Side-chain swaps in a nanobody against the KH-like domain of Der

The target is the KH-like domain of the GTPase Der from Alkaliphilus metalliredigens.

Target sequence: MRVPTGGLNEVIGEATLLNQPPSDKGKRLKIFYGTQGSIKPPTFVLFINDKKLMHFSYERYIENRIRENFGFEGTPIRFIYREKS

Starting nanobody sequence: QVQLQESGGGLVQPGGSLRLSCAASGFTSSGSTMSWVRQAPGEGREWVSSIRPYSGSTYYADSVKGRFTIARDNVKNTLYLLMDSLKSDDTAVYYCARRERGTLGYSWGQGTQVTVSS

A model of the two together, with the target as the first chain:
């Protein structure tokens, strides 16, 4: 399954509304946008400010929001992070 | 600088009404997705309502649908939440939030307390 980029980013935006991204030492995780890079397995590339701020618990939270909106039942989901400034 | 200031909260009896306001500055609210989110003591945040940029399409959580109305006054650059038929379960701090440009994050106000109690 290929998720449209607009739909993916709407879901992630809603996720950050309901659960603020983590912060560490006064620096908060910012997610600039995401896109689906591949489909087997579904792989989402997220452009973020700092990889160290993406905690495993928050990654799982984002994954769960994606599954609730698009499915992927029984399919592993992968994330790739690219840093931007 | 982006600023959001909520007001209009207070103590109200069940069945009552309130209008919350969110004054916006540093951006044009009609060009951003604006949302109301609430948080009861000891609970997580709960999305309440959103209004989309330009089209003005409105969306509501099932728990408030039919009772709450989100509206935007583009001249005053102000977001409203009109709350009718209030219940004790609506007791929370209400925040307005603006979808940031360039990120999937939000700018937040300080919140306004709504207490529904007899």
């Amino acid at each position: 399954m290929r998720v449209p980029t607009g739909g993916l980013n709407e879901v992630i935006g809603e996720a950050t509304l309901l659960n603020q991204p983590p912060s560490d030492k006064g620096k908060r995780l910012k997610i600039f946008y995401g896109t689906q890079g591949s489909i087997k397995p579904p792989t989402f590339v997220l452009f973020i400010n700092d990889k160290k701020l993406m905690h495993f618990s928050y990654e799982r939270y984002i994954e769960n929001r994606i599954r609730e909106n698009f499915g992927f039942e029984g399919t592993p989901i992968r994330f790739i992070y690219r840093e931007k400034s | 600088q982006v600023q959001l200031q909520e007001s209009g909260g207070g103590l109200v009896q069940p069945g009552g009404s309130l209008r919350l306001s969110c004054a916006a500055s540093g951006f044009t609210s009609s060009g951003s997705t604006m949302s109301w989110v609430r948080q009861a003591p000891g609970e997580g945040r709960e999305w309440v309502s959103s209004i989309r940029p330009y089209s003005g399409s409105t969306y509501y959580a099932d728990s408030v649908k039919g009772r709450f109305t989100i509206a935007r006054d583009n001249v005053k650059n102000t977001l409203y939440l009109l709350m009718d038929s209030l219940k004790s379960d609506d007791t929370a701090v209400y925040y307005c939030a603006r979808r940031e440009r360039g990120t999937l994050g939000y700018s937040w106000g300080q919140g306004t307390q709504v207490t529904v109690s007899s």

All structures and binding effects described here are computed, not measured.

The first candidate carries G105N in CDR3, the binder's third complementarity-determining loop, where the glycine only grazes target T16. The swap improves predicted affinity and is carried forward. The asparagine hydrogen-bonds to the backbone of target L29 and I31. Loops often leave backbone polar groups available to a partner, and the gain probably comes from reaching these with a side chain that glycine lacks.

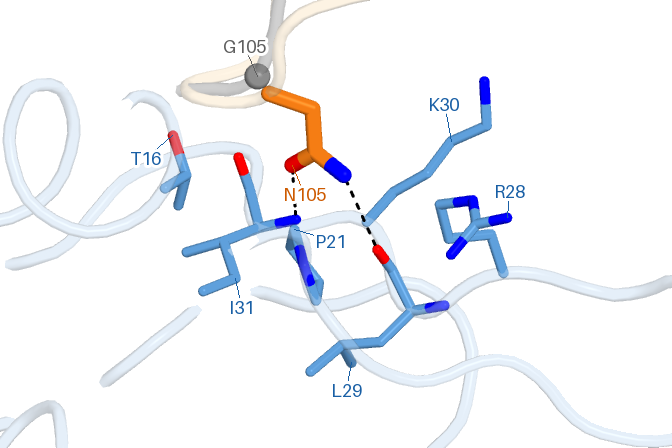
G105N, with the old residue in gray, the new one in orange and target residues, including T16, L29 and I31, in blue. Dashes in these pictures mark polar contacts in a single prediction; the discussion ignores those that don't recur across predictions.

The next candidate, N105Q, lengthens the side chain that bonds to target L29 and I31 by one methylene. The change seems to hurt predicted binding badly, so asparagine stays. The variant cannot be placed reliably on the target. Since glutamine has the same amide group, the likely problem is reach: hydrogen bonds need suitable distances and angles.

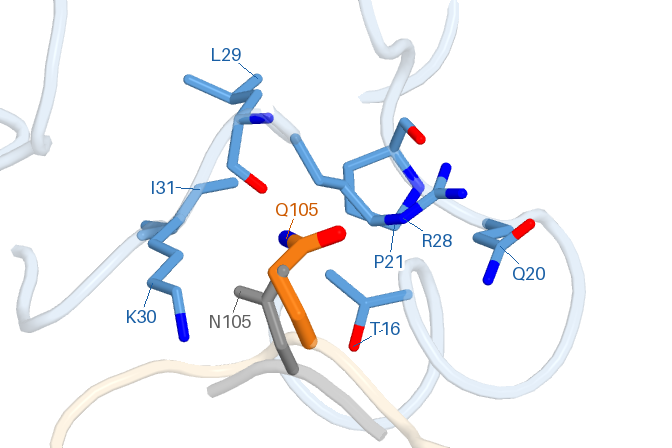
N105Q laid onto the earlier design's pose, near target Q20, L29 and I31.

N105S puts a shorter polar side chain in place of that asparagine and its bonds to target L29 and I31. Predicted affinity declines steeply from the best design so far. Serine bonds to the I31 backbone but not to L29, and a new contact between binder Y106 and target T16 does not compensate. A hydroxyl apparently cannot span this loop as the amide does.

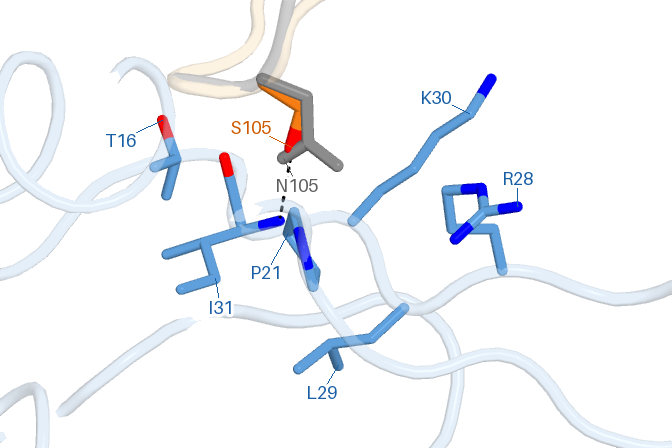
N105S beside target T16, L29, K30 and I31.

L104H alters the neighboring CDR3 leucine, which nestles against target N9, I12, I31 and Y33 while its backbone hydrogen-bonds to T16 and to the backbone of I31. Against the best design so far, it is predicted to lose heavily on binding. Histidine keeps the backbone bonds, adds a hydrogen bond to target N9 and touches G13 and T16, but leaves Y33. Elsewhere, binder Y106 gains a bond to the target G13 backbone, and binder S35 loses target L17. The added polar contacts seem a poor exchange for leucine's nonpolar fit.

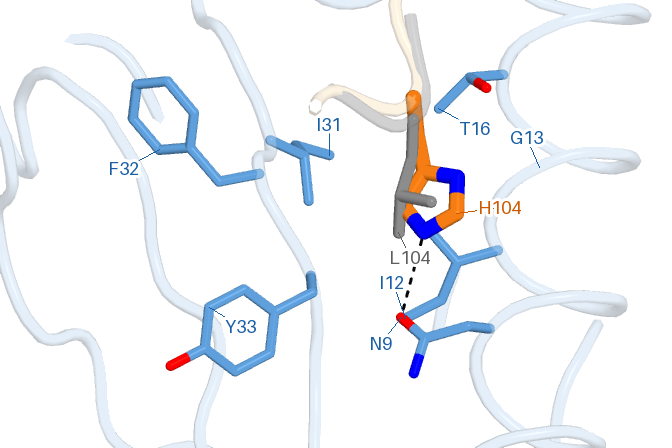
L104H among target N9, I12, G13, T16, I31 and Y33.

N105D turns the amide that bonds to target L29 and I31 into a carboxylate. Modelled engagement of the target is greatly reduced, and no dependable bound structure emerges. Aspartate has nearly the shape of asparagine, but it is charged and its side chain cannot donate a hydrogen bond, which would make it a poor partner for backbone carbonyls.

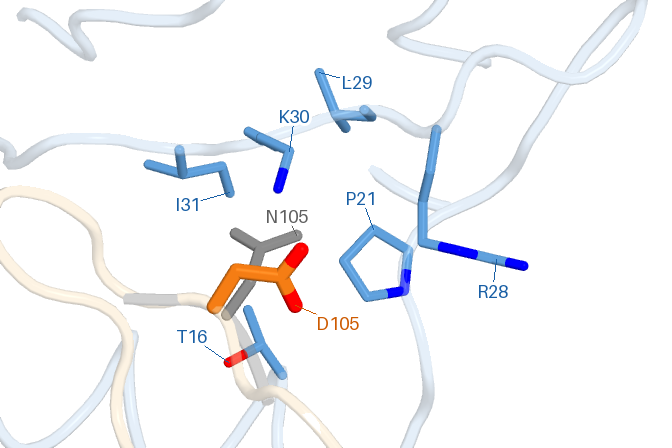
N105D next to the target loop from R28 to I31.

Y106W enlarges a CDR3 aromatic residue that rests on target L17. Predicted binding surpasses that of the best design so far, and the swap is carried forward alongside G105N. Tryptophan lies against target T16 and L17 and hydrogen-bonds to T16 and the backbone of G13. Its indole probably suits this helix by combining a broad nonpolar face with a well-placed NH donor.

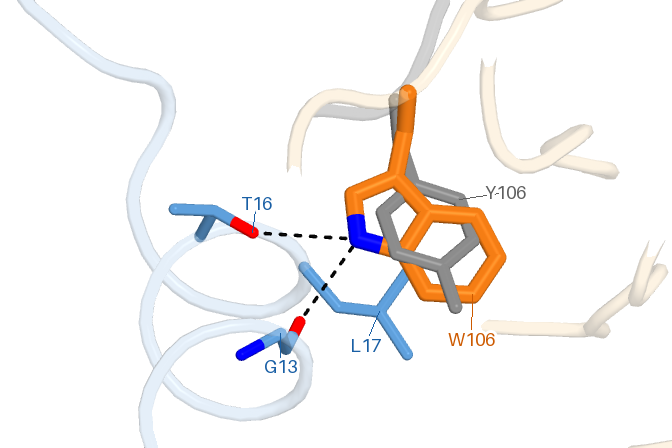
Y106W against target G13, T16 and L17.

On this new background, L104Y replaces the leucine lying against target N9, I12, I31 and Y33. The swap sharply weakens predicted affinity. The backbone hydrogen bonds survive, and tyrosine reaches target G13 and F32, but it no longer packs against I31. A long, flat ring may simply fit this site less well than a compact, branched side chain.

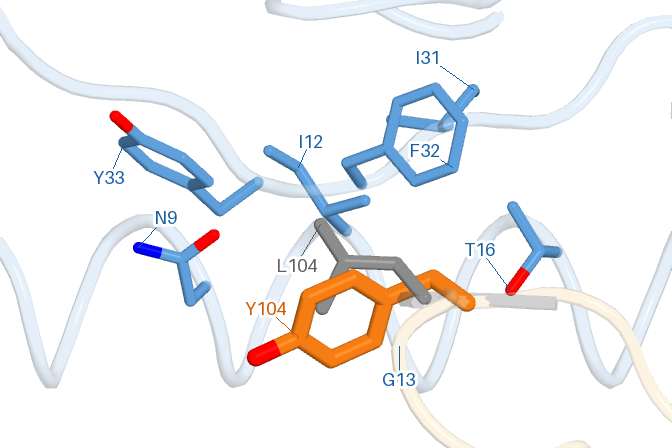
L104Y among target N9, I12, G13, I31, F32 and Y33.

N105Y replaces the asparagine, which now leans on target K30 as well as bonding to the L29 and I31 backbone. The change seems to hurt a great deal in the prediction, which gives no trustworthy placement of the binder. Tyrosine is probably too bulky here, with its hydroxyl too far out to recreate the amide's bonds.

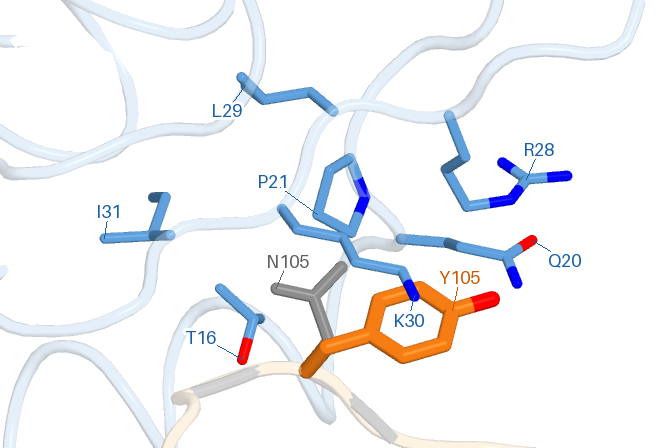
N105Y near target Q20, P21, L29, K30 and I31.

S35Y moves to the binder's CDR1, where a small serine touches target L17. Computed affinity falls far below that of the best design so far. The bound arrangement is too uncertain to read contacts from, but a reasonable guess is that there is no room for a ring where the binder meets the target helix.

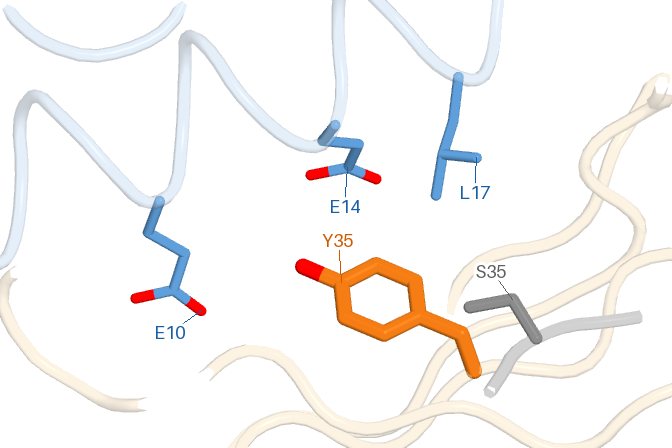
S35Y facing target E10, E14 and L17.

N105D is tried again, now with binder W106 present, replacing the asparagine that engages target L29, K30 and I31. It is expected to lose to the best design so far by a wide margin. Once more the binder finds no convincing position, which suggests that better contact with the helix cannot make up for a mismatch at the loop.

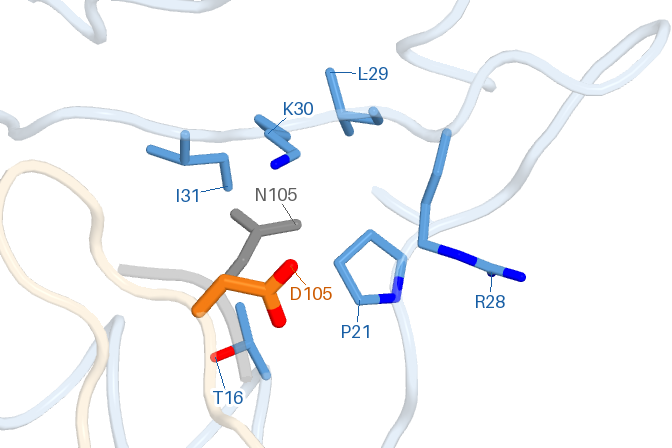
N105D in the W106 design, beside target L29, K30 and I31.

W106L puts leucine in place of the tryptophan that covers target T16 and L17 and hydrogen-bonds to G13 and T16. Predicted target engagement is much reduced, and the geometry of the complex is left unresolved. Leucine is smaller and has no side-chain donor, so being hydrophobic appears not to be enough at this position.

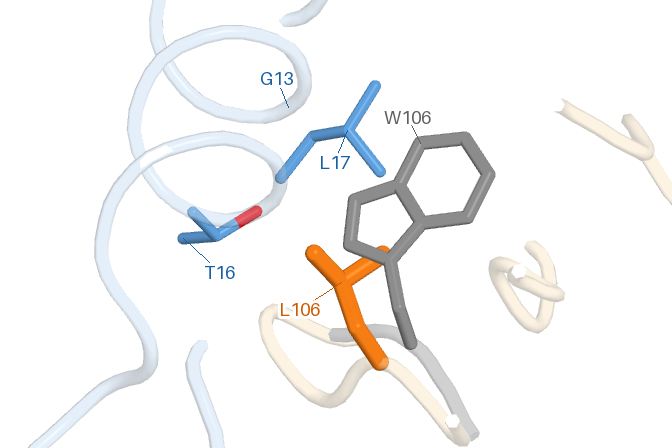
W106L laid onto the earlier design's pose, with target G13, T16 and L17.

N105E substitutes glutamate for the asparagine that bonds to target L29 and I31 and touches K30. Modelled binding trails far behind that of the best design so far. There is no reliable structure to inspect, but glutamate combines the length of glutamine with the charge of aspartate, and either could be responsible.

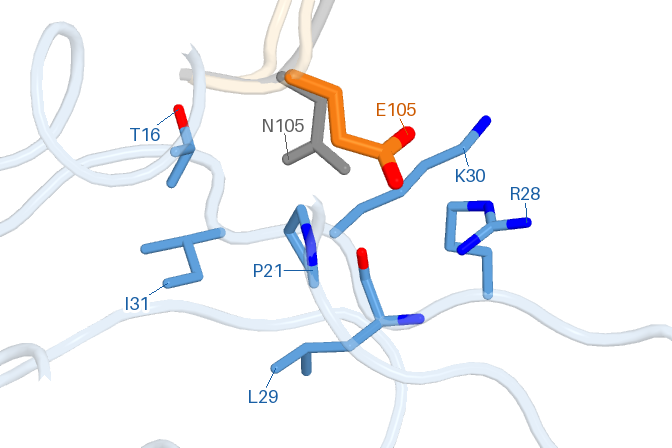
N105E alongside target R28, L29, K30 and I31.

N105G restores the starting glycine, removing the side chain that meets target L29, K30 and I31. This weakens predicted affinity. Glycine again only brushes target T16, although binder T103 picks up a contact with target K30. The loss is milder than with the other replacements here, perhaps because glycine gives up the hydrogen bonds without adding an ill-fitting group.

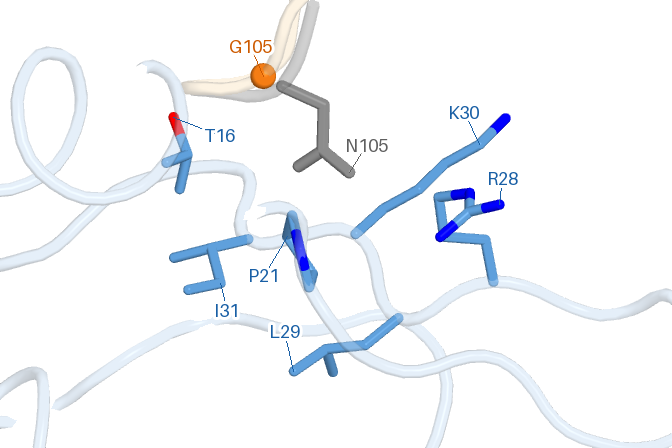
N105G with target T16, L29, K30 and I31.

S35M exchanges the serine beside target L17 for a longer, flexible, nonpolar residue. The change seems to hurt computed binding severely. Methionine still touches L17, but the salt bridge between binder R52 in CDR2 and target E10 disappears. Taken with S35Y, this suggests that bulk at position 35 disturbs how the binder sits on the helix, with costs beyond the swapped residue.

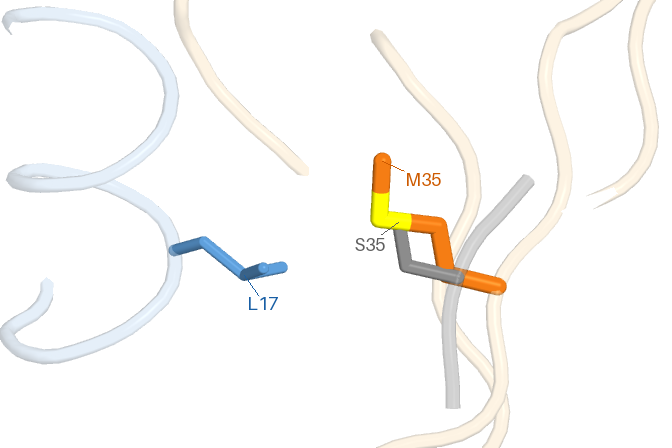
S35M next to target L17.

N105V places a branched, nonpolar side chain where asparagine bonds to the backbone of target L29 and I31 and rests on K30. Predicted affinity drops a long way from the best design so far, and no credible binding mode is found. Valine's side chain cannot hydrogen-bond, and it may cover backbone groups that would otherwise pair with water.

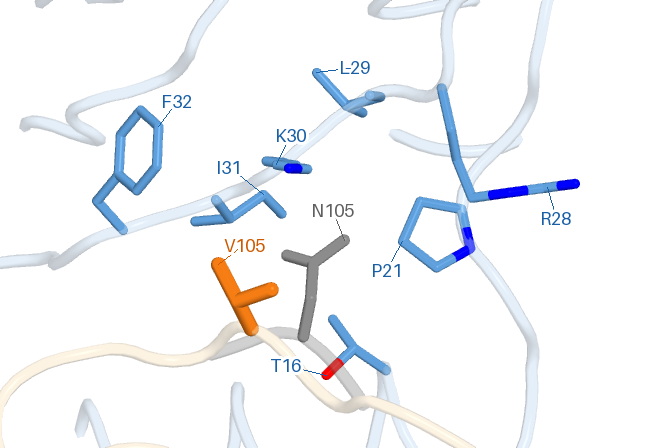
N105V near target L29, K30, I31 and F32.

T103N changes a CDR3 threonine that sits against target F32. In the prediction, it roughly ties with the best design so far on binding, so threonine is retained. Asparagine makes the same contact with F32. This position may be less demanding than its neighbors, although one modest swap says little about larger ones.

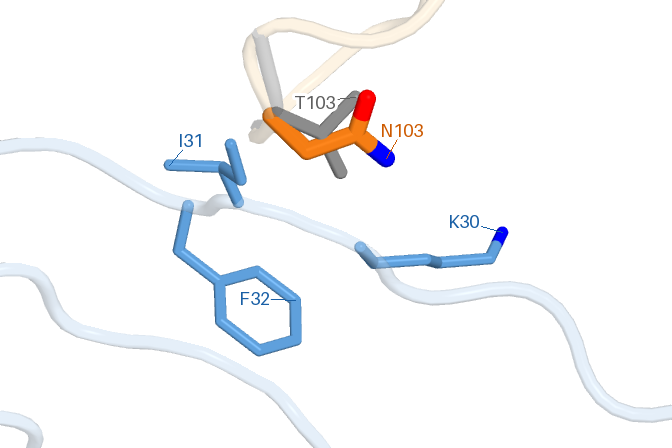
T103N beside target K30, I31 and F32.

L104W brings the largest aromatic side chain to the spot where leucine contacts target N9, I12, I31 and Y33. Modelled engagement is strongly reduced. Tryptophan preserves the backbone bonds, hydrogen-bonds to target N9 and touches G13, but gives up the packing against I31 and Y33. Like histidine and tyrosine, it fails to pack against I31 and Y33 together, which may be what sets leucine apart.

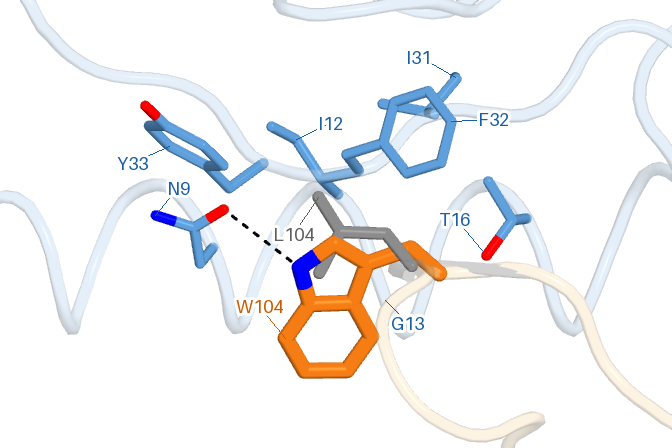
L104W among target N9, I12, G13, I31 and Y33.

L104D offers a small acidic residue in place of the same leucine, amid target N9, I12, I31 and Y33. Predicted binding falls far short of the best design so far, and the binder's placement becomes uncertain. The likely cost is stripping water from a carboxylate to set it among largely nonpolar side chains.

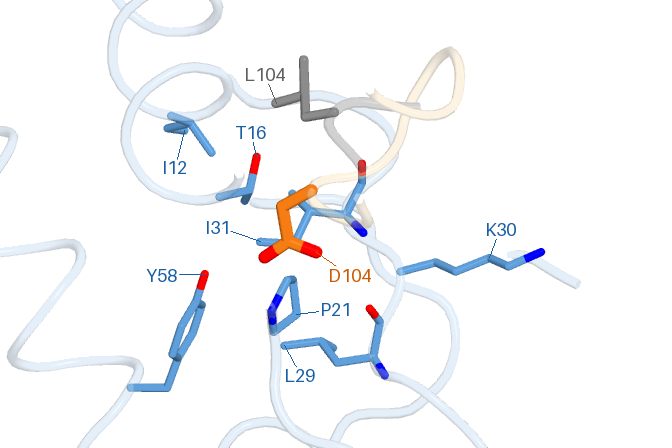
L104D laid onto the earlier design's pose, with target I12, T16, L29 and I31.

W106F keeps an aromatic ring where tryptophan lies on target T16 and L17 and bonds to G13 and T16. The swap weakens predicted affinity, though less than W106L does. Phenylalanine retains only the L17 contact, and the salt bridge from binder R52 to target E10 is also lost. An aromatic face seems to supply part of what this position needs, and the indole's size and donor the rest.

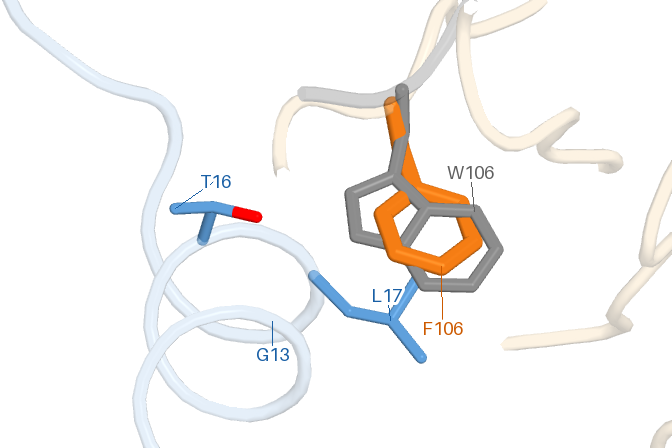
W106F against target G13, T16 and L17.

The best design of the series is G105N/Y106W. It is predicted to bind far better than the starting nanobody, with moderate confidence in the modelled interface.

Final sequence: QVQLQESGGGLVQPGGSLRLSCAASGFTSSGSTMSWVRQAPGEGREWVSSIRPYSGSTYYADSVKGRFTIARDNVKNTLYLLMDSLKSDDTAVYYCARRERGTLNWSWGQGTQVTVSS

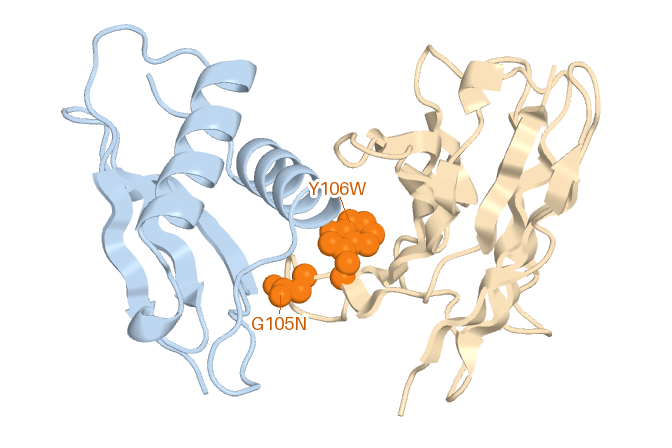
The whole final complex, with the target in pale blue, the binder in pale orange and the G105N/Y106W side chains as orange spheres.

The predictions favor a binder whose CDR3 positions 104 to 106 engage both the target helix around T16 and the loop around I31. At 104 they favor leucine, which fits against target N9, I12, I31 and Y33 while its backbone bonds to T16 and I31. At 105 they favor asparagine, whose short, neutral amide reaches the backbone of target L29 and I31. At 106 they favor tryptophan, which covers target T16 and L17 and hydrogen-bonds to the helix.

Around this core, binder S35, V37 and W108 gather on target L17, binder R45 meets target L18, and binder R52 pairs with target E10. Of these, only position 35 is varied, and the small serine is preferred. Binder position 103, against target F32, accepts threonine or asparagine about equally.

The predictions argue against bulk at 35, rings or negative charge at 104, any of the tested alternatives to asparagine at 105, and smaller side chains at 106. They also caution against trading a close nonpolar fit for an extra hydrogen bond, since at 104 the variants that gain a bond to target N9 are still expected to bind much more weakly.